# Reading a nanobody interface with acylphosphatase

The target is acylphosphatase, a small enzyme that hydrolyses acyl phosphates. The site is a stretch of β-sheet and its adjoining loops, and the binder is a 117-residue nanobody. All structures and binding outcomes here are computed predictions, and none comes from an experiment.

Target sequence: MKKLRLEAFIYGIVQGVGFRYFVLTNARKLGITGYVENVWDGSVHVIAEGEKENLEKLVEYLKRGPRSARVDKVTYTLSEYKGEFTDFEVY

Starting nanobody: EVQLVESGGGLVQPGRSLTLSCAASGSIFSFNIAGWYRQAPGKQRELVAAILGESTKYADSVKGRFTISRDNAKNSIYLQMNSLRPEDTALYYCARGPSVSQKFEYWGQGTQVTVSS

Numbering runs sequentially along each chain, not by an antibody scheme. The target's strands present F9, Y35, E37, V39 and H45, and its loops present W40, D41, K82, E84 and Y91. Each mutant is compared with the parent, the best design so far, and its substitutions carry forward only if it becomes the new parent.

## The loops facing target Y91 and W40

The first mutant is S101Y in CDR3, where the serine only grazes target E37 and Y91. It ranks about level with the parent. The tyrosine rests against target Y91 and hydrogen-bonds to it, and the backbone of binder P98 bonds to target Y35. Binder V100 loses contact with Y91, however, so gains and losses may cancel.

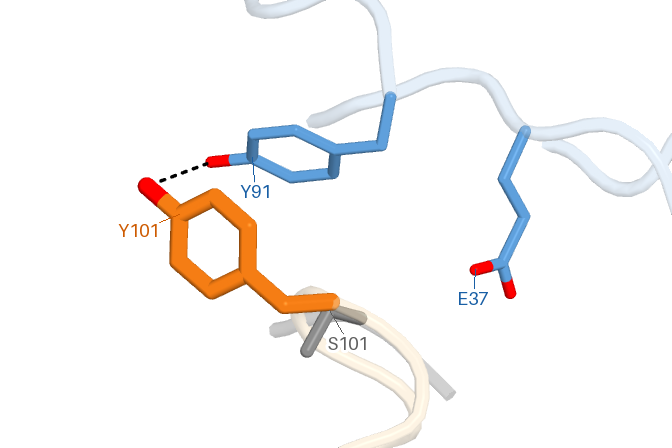
S101Y beside target E37 and Y91, with the old side chain gray, the new one orange and target residues blue. Here and below, any dashes link polar atoms that lie close in one sampled model; the text counts only contacts that most of the models share.

In CDR2, I51F and K57F replace an isoleucine that brushes target W40 and a lysine that lies against it. The mutant ranks worse. It has no reliable modelled pose, so crowding by the two rings is only a guess.

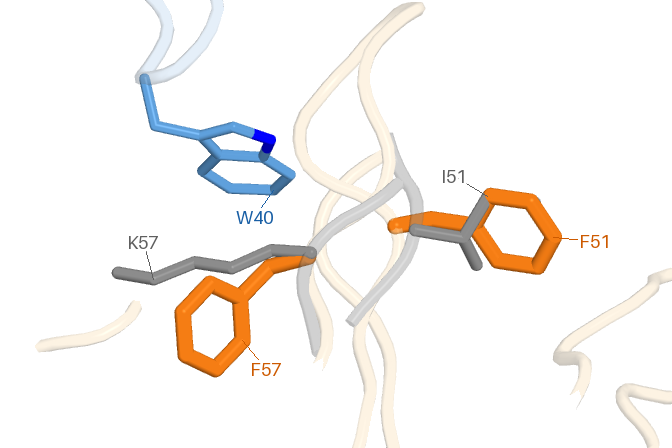
I51F and K57F near target W40, with the mutant laid onto the parent's pose.

## The charged patch at target K82 and E84

P98R changes a CDR3 proline that has no steady contact with the target. The predicted effect is positive, and this mutant becomes the parent. The arginine forms a salt bridge with target E84. Its long, positively charged side chain probably helps by reaching a carboxylate that proline cannot.

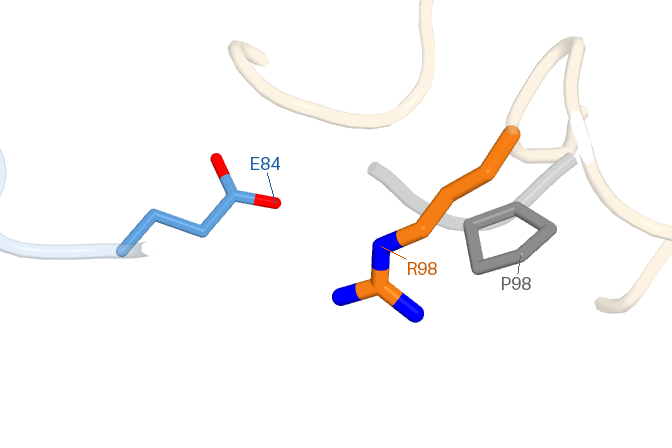
P98R and target E84.

Next, F29S in CDR1 removes a ring lying against target R5 and K82, while F104W alters a CDR3 residue with no lasting target contact. The pair scores far above the parent and replaces it. Binder S29 hydrogen-bonds to target K82, and W104 still makes no steady contact. A small polar group may suit this charged patch better than a ring, but the tryptophan could also matter through loop shape.

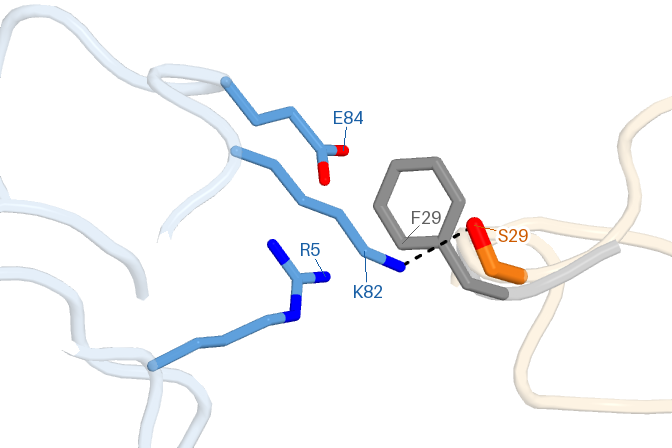
F29S with target R5, K82 and E84.

## The sheet and its neighbouring loops

S30G removes a CDR1 hydroxyl that bonds to target E84. It comes with L52H in CDR2, where leucine nestles among target F9, V39, W40 and H45. This mutant ranks far worse, and its placement is uncertain. A polar imidazole in a largely hydrophobic patch could be costly, as could the missing hydrogen bond.

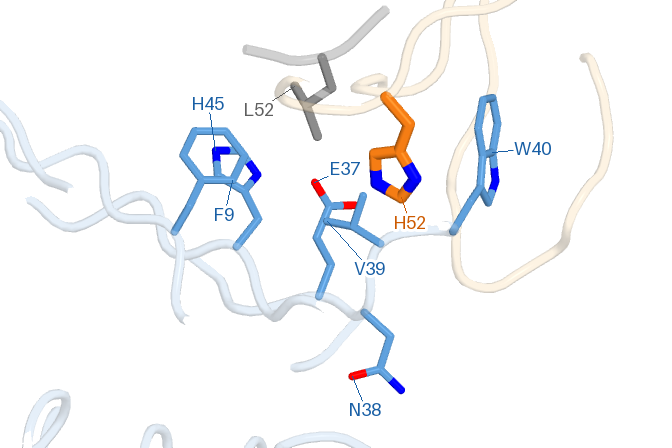
L52H among target F9, V39, W40 and H45.

R98Y and S99P alter neighbours in CDR3. The arginine pairs with target E84 and bonds through its backbone to target Y35, while the serine touches Y35 and hydrogen-bonds to target E37. The predicted effect is strongly negative, with no dependable pose. Tyrosine lacks the charge, and proline lacks the hydroxyl and restricts the backbone, so either could be responsible.

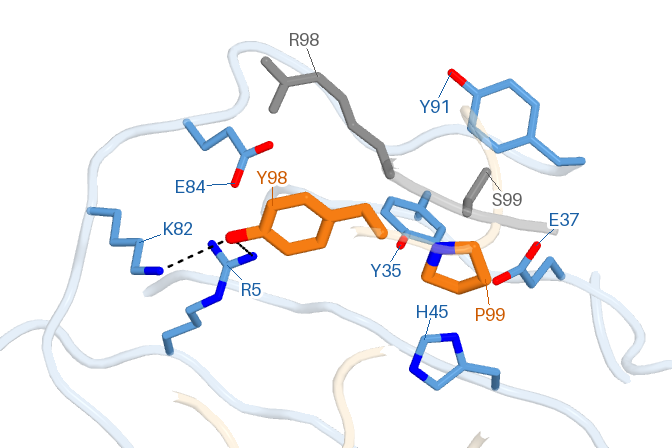
R98Y and S99P with target Y35, E37, E84 and nearby residues.

R98F changes only the arginine, with its links to target E84 and Y35. The mutant scores far below the parent. The backbone bond to Y35 survives, but the salt bridge is gone, and binder S99 loses its bond to target E37. Together with P98R, this suggests that position 98 contributes through charge, which bulk cannot replace.

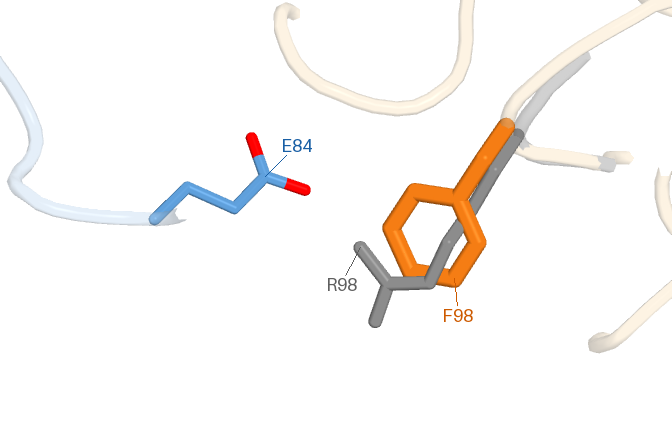
R98F and target E84.

S30V and S99T put branched side chains in place of the serines that bond to target E84 and E37, respectively. The result ranks much worse. Binder V30 merely touches E84, and T99 lies against target Y35 and Y91 without bonding to E37. Binder S101, which in this parent bonds to E37 through backbone and side chain, loses both links. Threonine keeps a hydroxyl, so its extra methyl may displace the loop, though its effect cannot be separated from that of S30V.

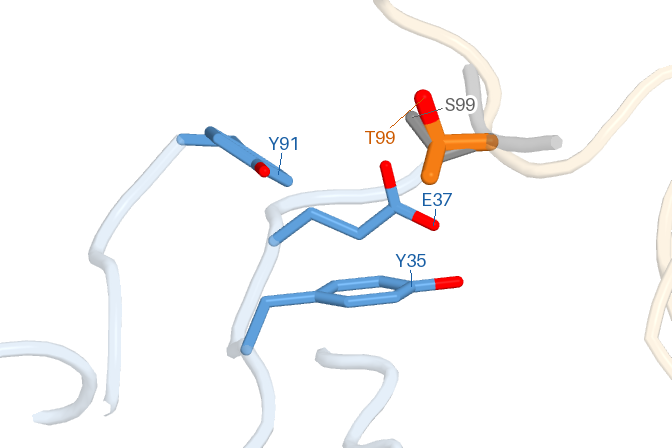
S99T with target Y35, E37 and Y91.

Q102L replaces a CDR3 glutamine that, in this parent, touches target Y91 and hydrogen-bonds to it. The predicted effect is neutral, and the parent stays. Leucine keeps the contact without the bond, which suggests that this bond adds little.

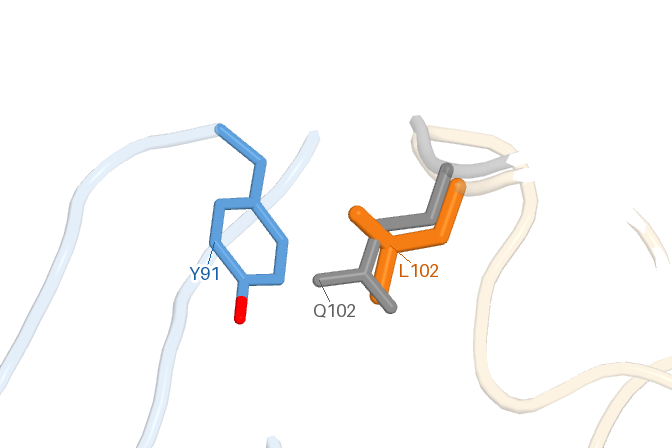
Q102L beside target Y91.

## Around target W40 and E37

I51L and T56V change two CDR2 residues that hardly reach target W40. The mutant scores well below the parent. Binder L51 remains peripheral, the V56 backbone gains a bond to W40, and binder S55 settles against target D41. These contacts do not explain the large drop, and they show that added contacts need not improve a design.

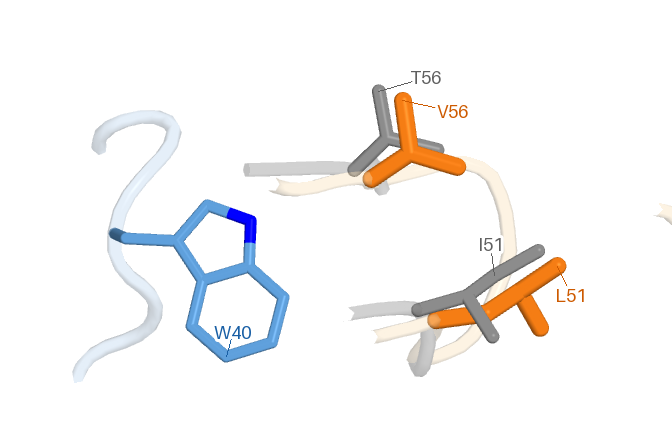
I51L and T56V near target W40.

T56Y enlarges the same peripheral threonine, and K57M removes the charge from a side chain resting on target W40. The pair ranks far worse and cannot be placed with confidence. The loop may not accommodate the ring, or it may depend on the lysine.

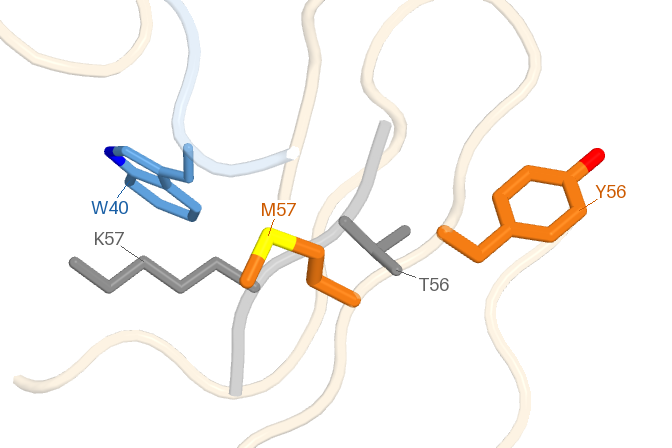
T56Y and K57M near target W40.

In CDR3, S101A is combined with Q102L. Both original residues touch target Y91; the glutamine also bonds to it, and the serine bonds to target E37. The effect is predicted to be large and negative. Binder A101 still touches Y91 but loses both the backbone and side-chain bonds to E37, while L102 scarcely reaches Y91.

Because Q102L alone is neutral in this same parent, S101A is the likely cause, by itself or in combination. The earlier tolerance of S101Y fits this reading, since the serine makes no bond to E37 in the starting design.

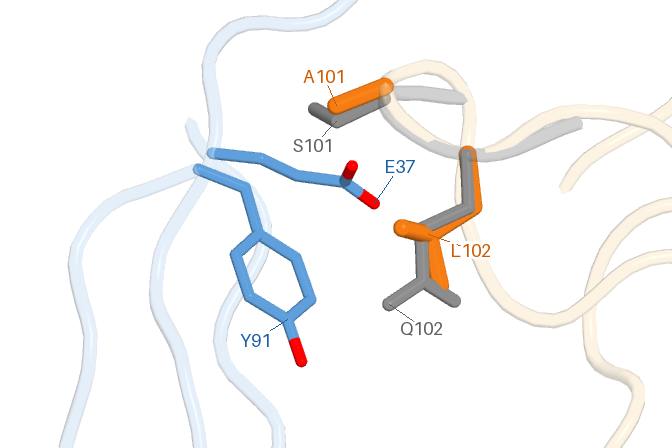
S101A and Q102L with target E37 and Y91.

L52F puts a ring in place of the leucine seated among target F9, V39, W40 and H45. This single substitution scores far below the parent, and no trustworthy pose emerges. Phenylalanine is hydrophobic, so polarity cannot be the whole story here. With the histidine mutant in mind, the patch seems to prefer leucine's size and branched shape to a flat ring.

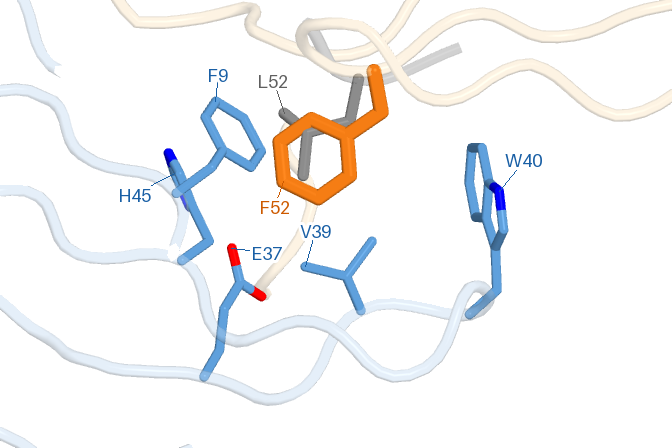
L52F among target F9, V39, W40 and H45.

I33V and I51V each trim one carbon, from a CDR1 residue lying against target W40 and a CDR2 residue that only skims it. The mutant ranks better and becomes the parent. Both valines keep those relationships to W40, while binder S55 gains packing against target D41 and binder N32 loses a bond to target Y35. Smaller side chains may let the loops settle more comfortably, but neither substitution can be credited alone.

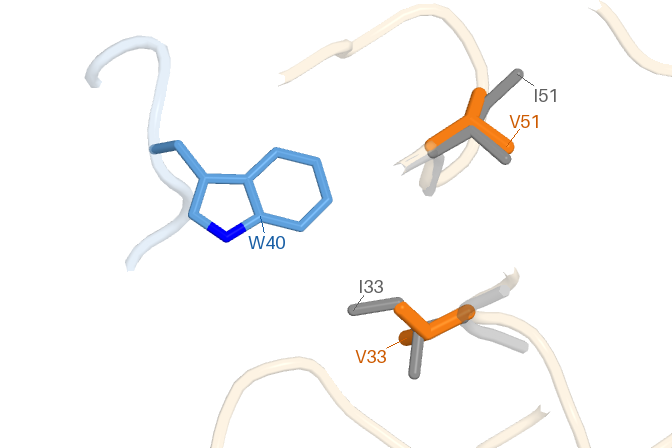
I33V and I51V beside target W40.

R98H replaces the arginine linked to target E84 and Y35. Alongside it, V100H replaces a CDR3 valine that touches target E37 and W40 and bonds to E37 through its backbone. The predicted effect is sharply negative. Binder H98 has no steady contact, and H100 lies against target Y35 and Y91 instead. Binder S55 and T56 gain bonds to W40, but S30 loses its bond to E84, and S55 and S99 lose packing against W40 and Y35, respectively. The interface appears to rearrange, perhaps partly because histidine, shorter and mostly neutral, cannot maintain the salt bridge.

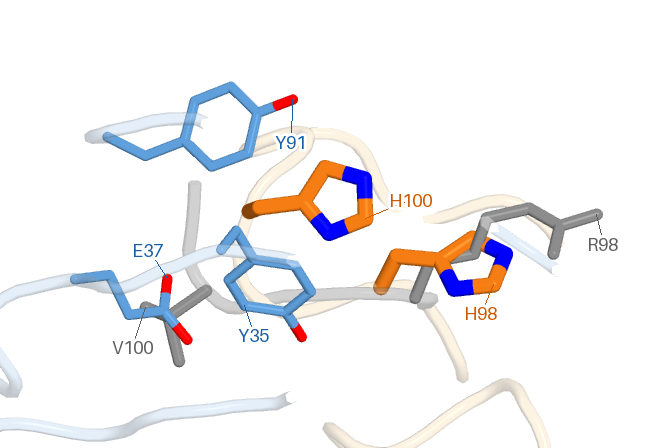
R98H and V100H with target Y35, E37 and Y91, with the parent laid onto the mutant's pose.

S55M changes a CDR2 serine that touches target W40 and D41 and bonds to D41, while V100Y changes the valine against target E37 and W40. This mutant ranks far below the parent, with no reliable structure to inspect. Methionine gives up the hydroxyl, and either larger side chain could crowd W40.

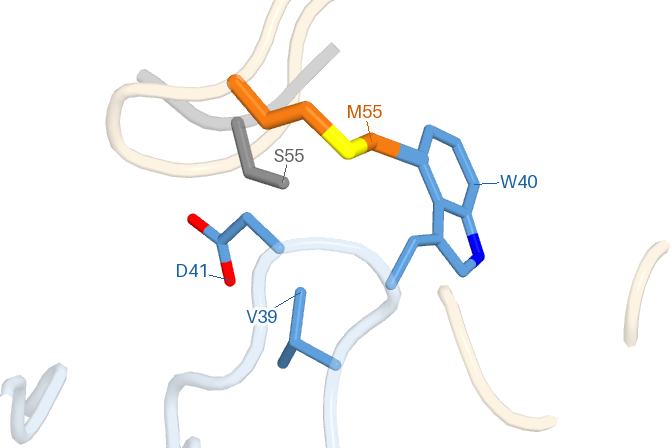
S55M with target V39, W40 and D41.

## The interface as a whole

The best design of the series carries F29S, I33V, I51V, P98R and F104W. It ranks far better than the starting nanobody, and its interface is predicted with confidence.

Final sequence: EVQLVESGGGLVQPGRSLTLSCAASGSISSFNVAGWYRQAPGKQRELVAAVLGESTKYADSVKGRFTISRDNAKNSIYLQMNSLRPEDTALYYCARGRSVSQKWEYWGQGTQVTVSS

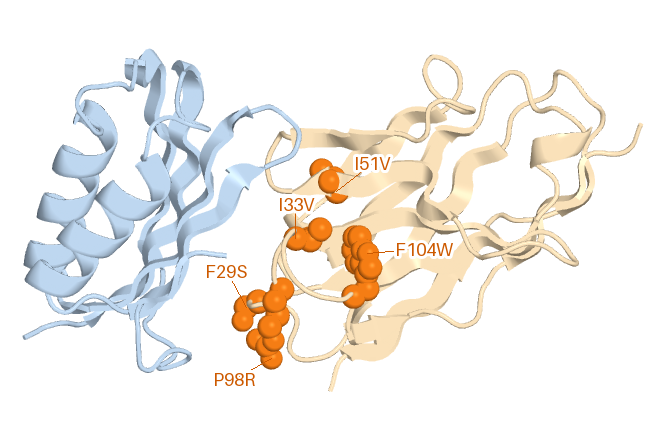
The final complex, with the target pale blue, the binder pale orange and side chains that differ from the start as orange spheres.

At the target's charged patch, the predictions favor arginine at binder position 98 to pair with E84, along with small polar residues at 29 and 30 to bond to K82 and E84. Along the sheet, they favor serines at binder 99 and 101, which join the backbone of 100 and 101 in bonding to target E37. Binder position 102, beside target Y91, accepts glutamine or leucine.

Around target W40, the predictions favor a close fit from binder V33, A50, S55, K57 and V100, with S55 also bonding to target D41 and L52 filling the patch formed with target F9, V39 and H45. Many of these preferences rest on paired substitutions or on contacts alone, and the firmest are arginine at 98 and leucine at 52. The changes to avoid are losing the charge at 98, putting a ring at 52, disturbing the serines that bond to target carboxylates, and adding bulk around target W40.